# Mutating a nanobody against Cmr5

Our target is Cmr5, a CRISPR type III-B/RAMP module-associated protein from Marinobacterium.

Target sequence: MSPRKSVETASRQQTIAQQRAGFALKKVLAVTPDKETANRFKAYANSLPAMIQTNGIGQALAFAKMKGNGRGPEASAWLALYKAVSEWLTTGERGIWPAQQDVMEAIVAGDQYQYQRAHAEAQALLSWIKQFARAEIAGDSHE

Starting nanobody, numbered sequentially along the chain: DVQLQASGGGSVQAGGSLRLSCVASQNILGFLPMGWYRQVPGSQRERVALIFQDLKFYAGSVEGRFTISRDNAKNSIYLQMNNLKPEDSAVYYCRAYRGESYWGQGTQVTVSS

Structure prediction before any mutation:
């Protein structure tokens, strides 16, 4: 009855791509109640893919985690972004490290193949996060 | 351009129900985030419900009372609003996002005590 109300399909056989998009949207919507945090989250979601490309996923996520360790909307936004990527890579049925609690521990322990997959998967997730942040976090045209 | 046409508003007593409809231009349902927003004069528009692919999201104030759905054959999304309360009174707007927001005309919902 109620378990099928908000999230459902006739099958629960969503592809990983559908699951990734839905996960990204959920994380974006979670930051929208705090406008200051949301605006910074949108900006950082634009920046993080390039940081991963330039510095590698390990250094980029360590930076995000460090920035998320403070207070205020900047730290809240970095923490939300870090946790979104960490959760995606360490949970979910096709996660790189489904048994790990945190992505930084998993990266340190993982092999090169896992690292390369994590890089690709983080970029795919962040592509959706960027798109949905543009869609759902108002700049000026409608709130 | 995306063209949206919203309808189904009206007046109802508290506890009642209404169903809003939004007809979209062809070839966009299922490809774009779409949803319903509402606005009371003097306030900003608020997201009420959103649908993307098979995913649905609701504002906490309407969860359990409102249901968003899609009918691809009719190029339409709907908002079933049950157990309506006076604070649900607003102009309701349908919205689609493709690089920018496209809004339907508003449809007024008025809930009397």

Every structure and outcome here is a model's prediction, and none is an experimental measurement.

## 1. Gly30Asn/Phe52Tyr

We begin with Gly30Asn/Phe52Tyr, which is predicted to improve binding and becomes the parent sequence, the design we build on. In the binder's CDR2, Phe52 lies against the target's helical residues Ala21, Leu25, Trp128 and Phe132. Tyrosine keeps the ring, adds a hydroxyl and, in a shifted pose, covers target Ala21, Gly22 and Leu25. Binder Pro33 and Leu55 gain contact with target Leu25, while binder Phe57 loses it. Position 30, in CDR1, makes no lasting contact either way, so tyrosine is the likelier contributor, though that is an inference.

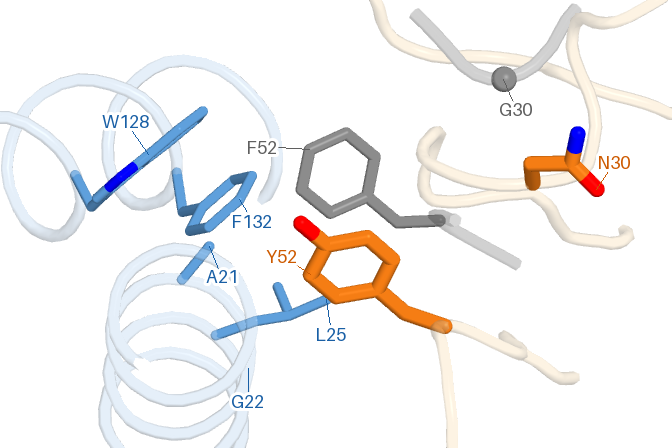
Phe52Tyr and Gly30Asn, with old side chains in gray, new ones in orange, and target Ala21, Gly22, Leu25, Trp128 and Phe132 in blue. Here and below, any dashes link polar atoms that lie close in one sampled model; some don't hold up in repeat predictions, and the text doesn't count them.

## 2. Asp54Glu/Phe57Gly

With Asp54Glu/Phe57Gly, both in CDR2, the modelled interface deteriorates sharply. In the parent sequence, Asp54 only grazes target Gln14, while Phe57 rests on target Leu29. The candidate cannot be placed reliably. Glycine removes a hydrophobic ring and loosens the backbone, plausibly a greater disturbance than lengthening an acid.

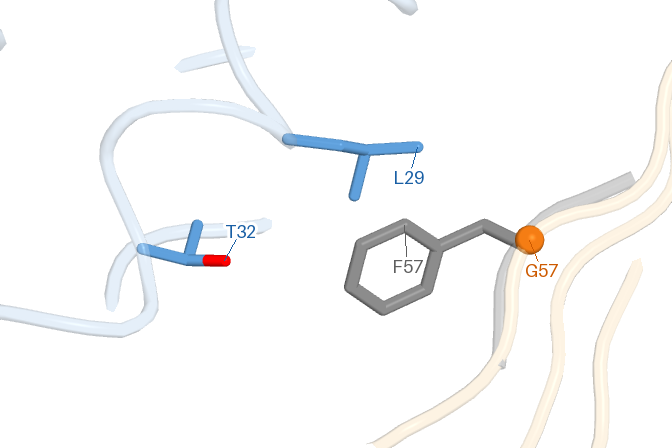
Phe57Gly laid onto the parent's pose, with target Leu29 and Thr32.

## 3. Phe31Asn/Phe57Ala

Phe31Asn/Phe57Ala is predicted to impair binding. CDR1 gives up a faint contact between Phe31 and target Gln18, and alanine's methyl group scarcely reaches target Leu29. Binder Arg47 gains a hydrogen bond to target Thr32 but loses packing against target Leu29 and Glu136. Thinner coverage of that leucine may explain the decline.

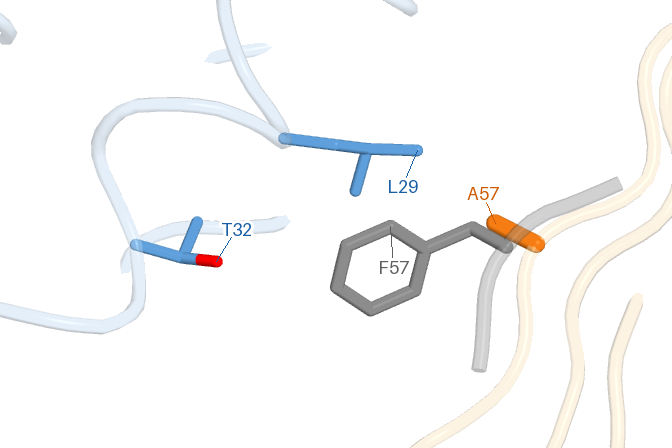
Phe57Ala beside target Leu29 and Thr32.

## 4. Gln53Leu/Arg95Asn/Gly99Asn

Next comes Gln53Leu/Arg95Asn/Gly99Asn, and predicted binding is severely impaired, with no dependable pose. Consider what the parent offers. Gln53 hydrogen-bonds to the backbone of target Gln18. In CDR3, Arg95 bonds to the backbone of target Ala135 and forms a salt bridge with target Glu136, while Gly99 skims target Gln131. Leucine's side chain cannot hydrogen-bond, and asparagine lacks arginine's charge and reach, so either loss could matter.

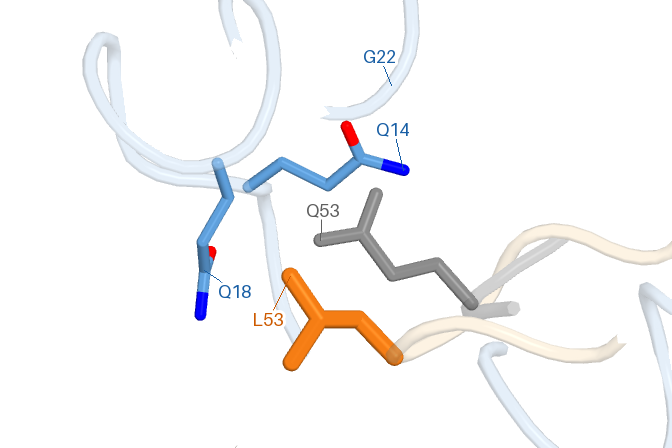
Gln53Leu with target Gln14, Gln18 and Gly22.

## 5. Phe31Leu/Phe57Leu

Phe31Leu/Phe57Leu makes the modelled interface deteriorate greatly. The rings that brush target Gln18 and cover target Leu29 both become branched aliphatic groups, and no convincing complex emerges. Hydrophobicity alone appears insufficient. Nor is this a simple trend in size, since the smaller residues of candidate 3 do less harm at the same positions.

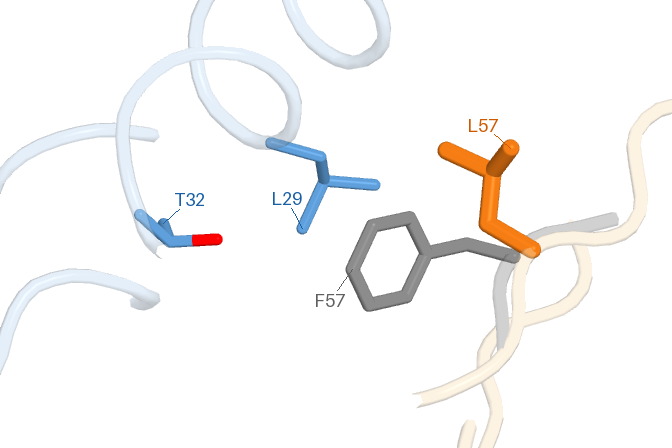
Phe57Leu superimposed on the parent's pose, near target Leu29 and Thr32.

## 6. Tyr52Phe/Asp54Asn/Gly99Lys

The combination Tyr52Phe/Asp54Asn/Gly99Lys is predicted to impair binding heavily, leaving the pose uncertain. It removes the hydroxyl from the ring over target Ala21, Gly22 and Leu25, neutralizes an acid near target Gln14, and adds a long cation near target Gln131. Phenylalanine already forms an interface in the starting design, so that reversion alone may not explain the damage.

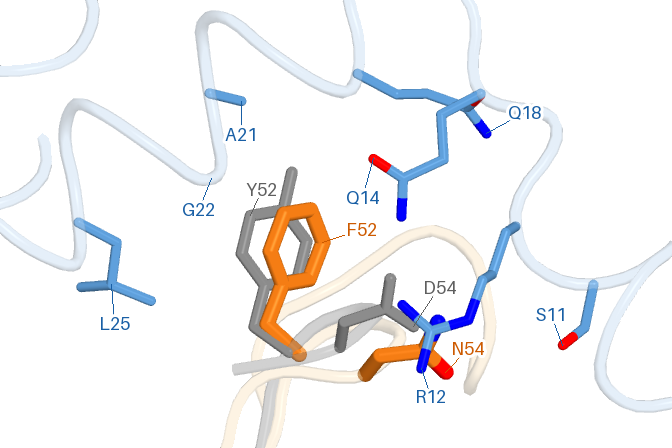
Tyr52Phe and Asp54Asn on the parent's pose, with target residues including Gln14, Ala21, Gly22 and Leu25.

## 7. Tyr52Ile/Leu55Val/Gly99Arg

For Tyr52Ile/Leu55Val/Gly99Arg, we see a large deterioration of the modelled interface. The parent's Tyr52 and Leu55 together cover the target helix from Ala21 to Lys26. Shorter, beta-branched replacements may fit it poorly, and arginine may crowd the space near target Gln131. Without a trustworthy pose, we cannot separate these possibilities.

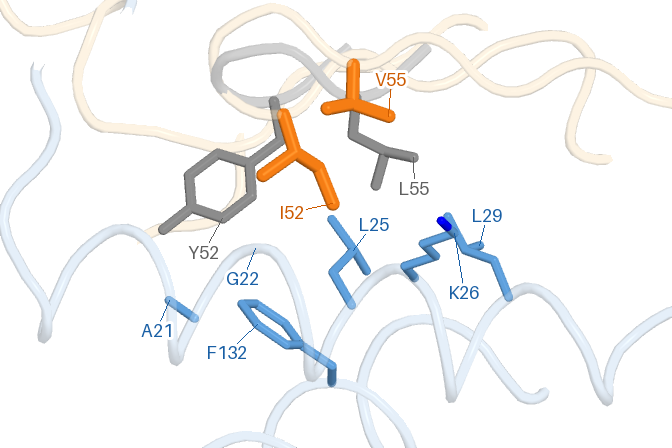
Tyr52Ile and Leu55Val overlaid on the parent's pose, with target residues including Ala21, Gly22, Leu25 and Lys26.

## 8. Phe31Trp/Leu50Phe/Tyr97Arg

Phe31Trp/Leu50Phe/Tyr97Arg changes all three CDRs and is predicted to impair binding severely. Tyr97 normally lies against target Phe132 and Ala135 and hydrogen-bonds to the backbone of target Gln131. Arginine may suit that nonpolar patch poorly. The other mutations enlarge residues that touch the target only lightly, and the candidate finds no reliable orientation.

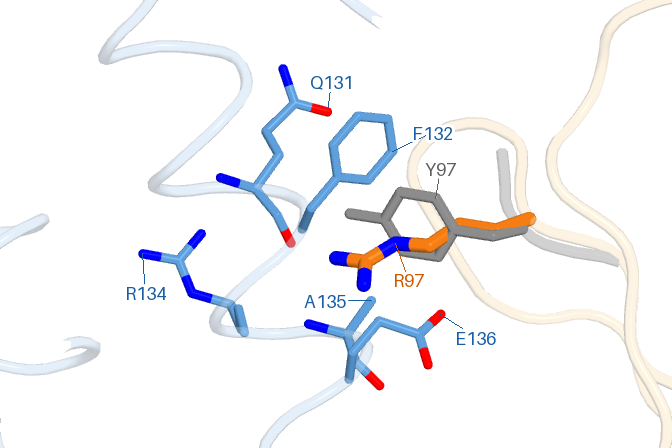
Tyr97Arg placed on the parent's pose, among target Gln131, Phe132, Arg134, Ala135 and Glu136.

## 9. Ser101Asn

With the single mutation Ser101Asn, the modelled interface improves, and we carry it forward. Neither serine nor the larger amide holds a steady target contact from this CDR3 position. Elsewhere, binder Leu50 settles against target Leu29. The effect may be indirect, as the local contacts do not explain it.

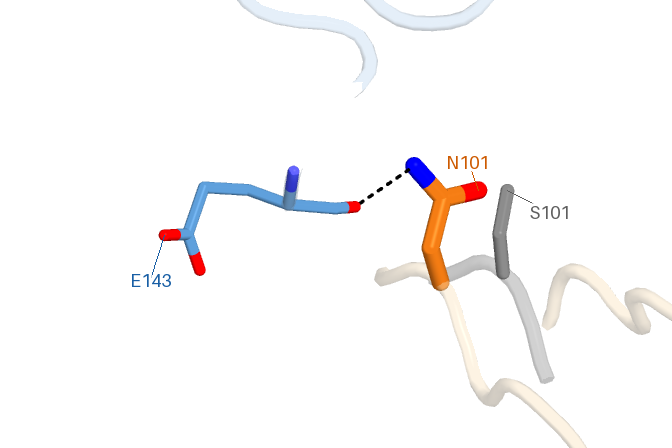
Ser101Asn with target Glu143.

## 10. Lys56Ala

Lys56Ala is predicted to impair binding greatly. This CDR2 lysine has no persistent contact with the target, yet trimming it to an uncharged methyl group leaves the complex without a credible pose. It sits between two contacting binder residues, Leu55 and Phe57, but the contacts give us no direct explanation.

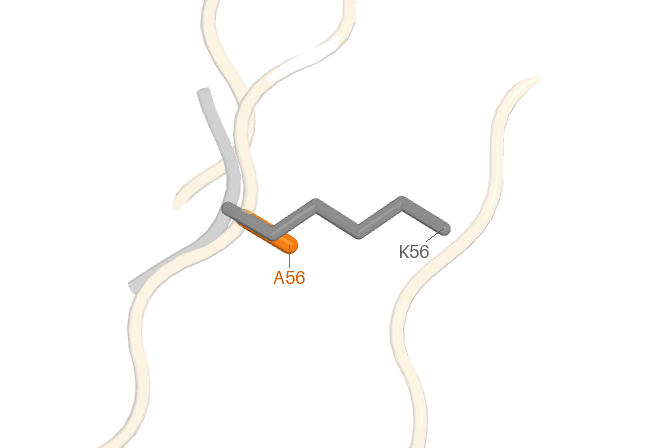
Lys56Ala on the parent's pose, with no target residue close enough to draw.

## 11. Leu50Lys/Leu55Tyr

Under Leu50Lys/Leu55Tyr, the modelled interface deteriorates badly, and the binder's placement becomes unreliable. In the parent sequence, Leu50 meets target Leu29, and Leu55 meets target Leu25 and Lys26. Lysine could be costly to bury in this nonpolar region, even with target Glu136 nearby, and tyrosine may need more room than leucine.

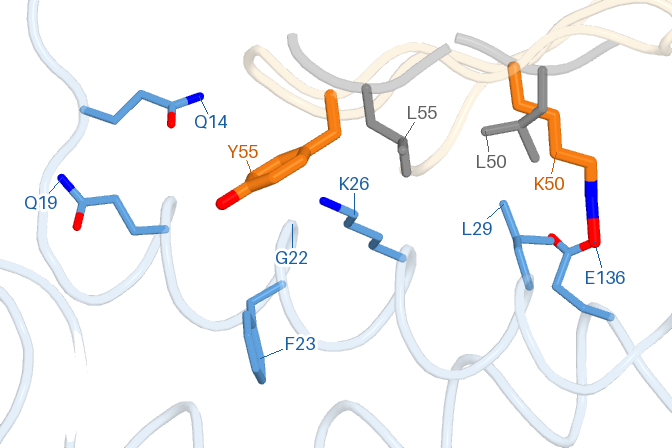
Leu55Tyr and Leu50Lys with target residues including Gly22, Lys26, Leu29 and Glu136.

## 12. Leu29Asn

Now take Leu29Asn, in the binder's own CDR1: predicted binding is strongly impaired. This leucine has no stable contact with Cmr5, but the polar replacement yields no dependable complex. Perhaps its hydrophobic side chain supports the loop's shape, although the interface contacts cannot tell us.

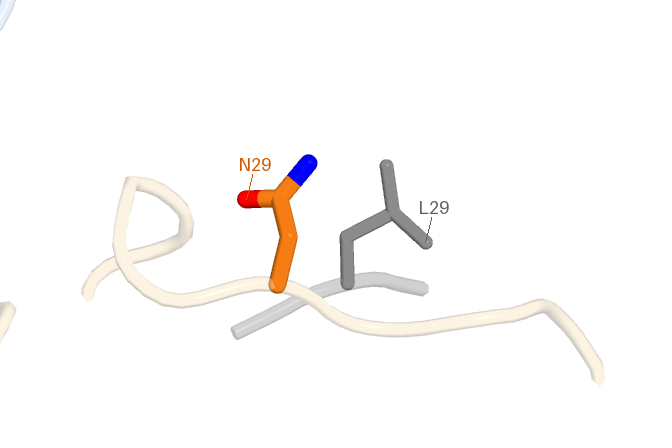
Binder Leu29Asn laid onto the parent's pose, with no target residue within drawing range.

## 13. Pro33Thr/Gln53Arg/Lys56Ala

Pro33Thr/Gln53Arg/Lys56Ala is predicted to improve binding, and all three mutations enter the parent sequence. In CDR1, Pro33 touches target Leu25 and Phe132. Threonine keeps the latter contact and adds a hydrogen bond to target Glu136, which proline cannot donate. Arg53 stays against target Gln18 but loses glutamine's hydrogen bonds to that residue's backbone and to target Gln14.

The pose also moves. Binder Leu32 now meets target Phe132, and binder Leu50 adds target Leu25 and Glu136. Among the losses is the hydrogen bond from binder Tyr37 to that glutamate. The new bond and packing plausibly outweigh such losses, but no single mutation can take the credit. Notice that Lys56Ala, so harmful alone, is tolerated in this company.

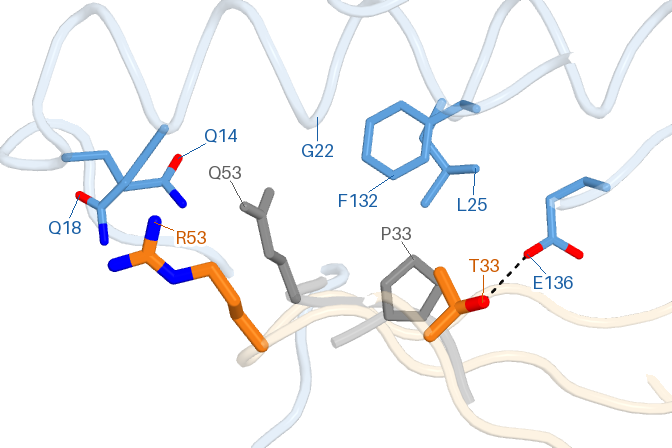
Pro33Thr and Gln53Arg with target Gln14, Gln18, Gly22, Leu25, Phe132 and Glu136.

## 14. Leu55Lys/Phe57Met

Leu55Lys/Phe57Met causes a steep deterioration in the modelled interface. Leu55 by now only skirts target Gln14 and Gly22, and lysine lies against that glycine in a shifted pose. Methionine retains all of Phe57's target partners: Leu25, Lys26 and Leu29. The contacts alone therefore do not explain the result. Losing a rigid ring or adding positive charge near target Lys26 might contribute.

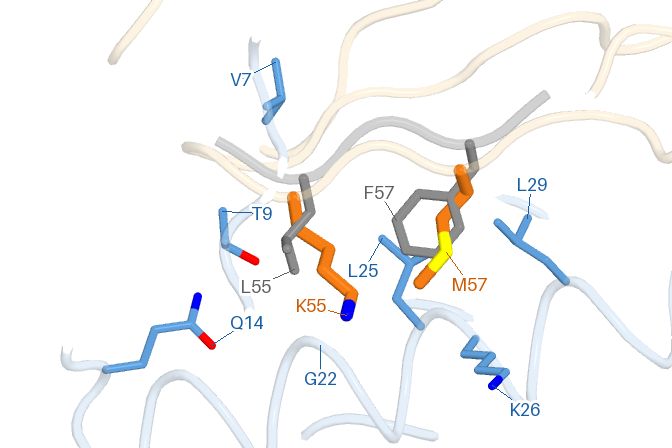
Phe57Met and Leu55Lys with target residues including Gln14, Gly22, Leu25, Lys26 and Leu29.

## 15. Glu100Arg

Glu100Arg leaves predicted binding essentially unchanged, so we keep the parent sequence. Neither side chain engages the target steadily, which is consistent with this CDR3 position tolerating a full reversal of charge.

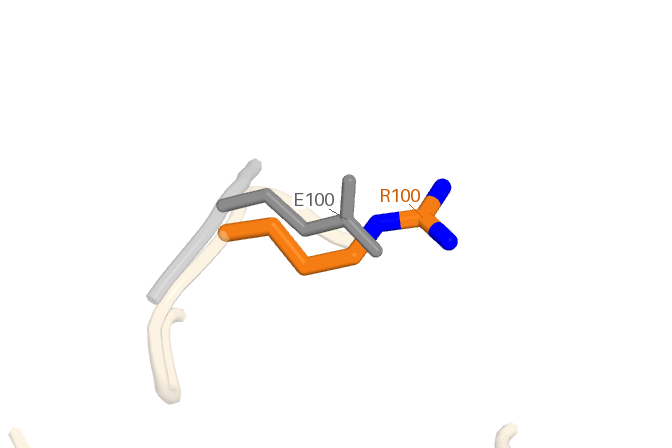
Glu100Arg, with no target residue near enough to show.

## 16. Leu50Ala/Tyr52Ile/Asn101Met

With Leu50Ala/Tyr52Ile/Asn101Met, the modelled interface deteriorates drastically, and no clear pose remains. Leu50 spans target Leu25, Leu29 and Glu136, while Tyr52 spans target Ala21, Leu25 and Phe132. Shrinking both probably hollows out the central packing. Methionine also replaces an asparagine that just reaches target Ala135, and its share is unknown.

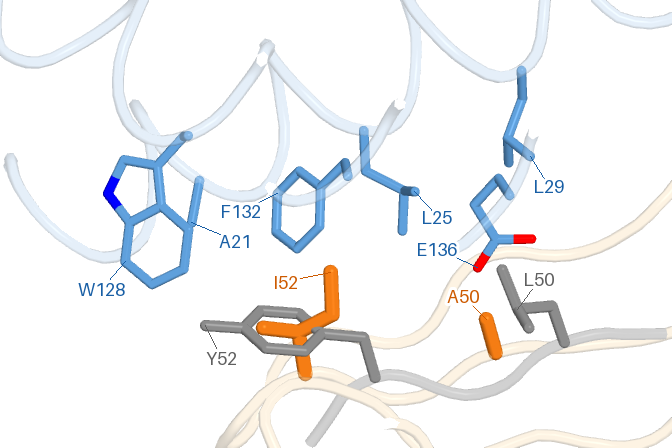
Tyr52Ile and Leu50Ala with target Ala21, Leu25, Leu29, Trp128, Phe132 and Glu136.

## 17. Leu50Phe/Tyr52Arg

Leu50Phe/Tyr52Arg is predicted to impair binding by a wide margin. The parent's residues cover the hydrophobic surface around target Leu25, Leu29 and Phe132, and the candidate has no reliable placement there. Phenylalanine may be too bulky at position 50, while arginine brings a charge to where an aromatic ring sat.

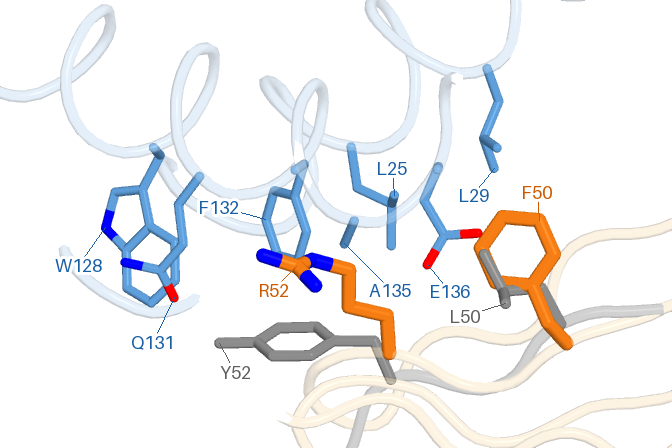
Tyr52Arg and Leu50Phe on the parent's pose, with target residues including Leu25, Leu29, Phe132 and Glu136.

## 18. Phe57Arg

On its own, Phe57Arg makes the modelled interface deteriorate. Phenylalanine lies across target Leu25, Lys26 and Leu29, whereas arginine keeps only the last of these. Here the mutation is isolated, and we can infer that the flat, uncharged ring suits this stretch of helix better.

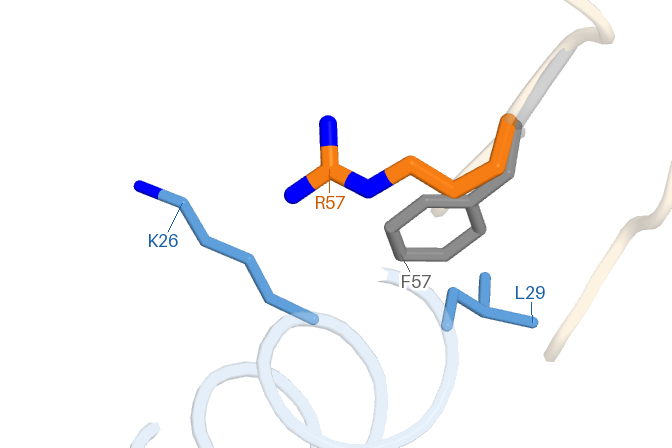
Phe57Arg, with the old binder laid onto the new pose beside target Lys26 and Leu29.

## What this target wants from a binder

The best design is candidate 13, with a confidently modelled interface and far better predicted binding than the start. It carries Gly30Asn/Pro33Thr/Phe52Tyr/Gln53Arg/Lys56Ala/Ser101Asn.

Final sequence: DVQLQASGGGSVQAGGSLRLSCVASQNILNFLTMGWYRQVPGSQRERVALIYRDLAFYAGSVEGRFTISRDNAKNSIYLQMNNLKPEDSAVYYCRAYRGENYWGQGTQVTVSS

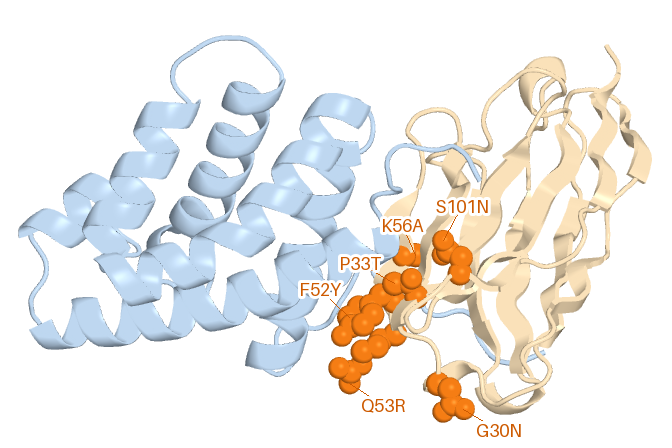
The whole final complex, with the target in pale blue, the binder in pale orange, and side chains that differ from the start as orange spheres.

First, the predictions favor a closely fitted hydrophobic surface in CDR2: leucine at 50, tyrosine at 52 and phenylalanine at 57, covering target Ala21, Leu25, Lys26, Leu29 and Phe132. Every candidate replacing one of these fares worse, though only position 57 is tested alone. Around them, binder Leu32 meets target Phe132, binder Tyr97 meets target Ala135, and binder Arg53 meets target Gln18.

Second, they favor positive charges and hydrogen-bond donors around target Glu136. The binder's framework Arg47 and CDR3 Arg95 form salt bridges with it, and its Thr33 adds a hydrogen bond. Asparagine is also preferred to serine at binder position 101, for reasons that remain unclear.

Finally, the predictions argue against shrinking or charging the central hydrophobic residues, and against enlarging Leu50. They also caution against treating residues without contacts as free to change: binder position 100 accepts a charge reversal, but binder Leu29 does not tolerate asparagine, and Lys56Ala succeeds here only alongside Pro33Thr and Gln53Arg.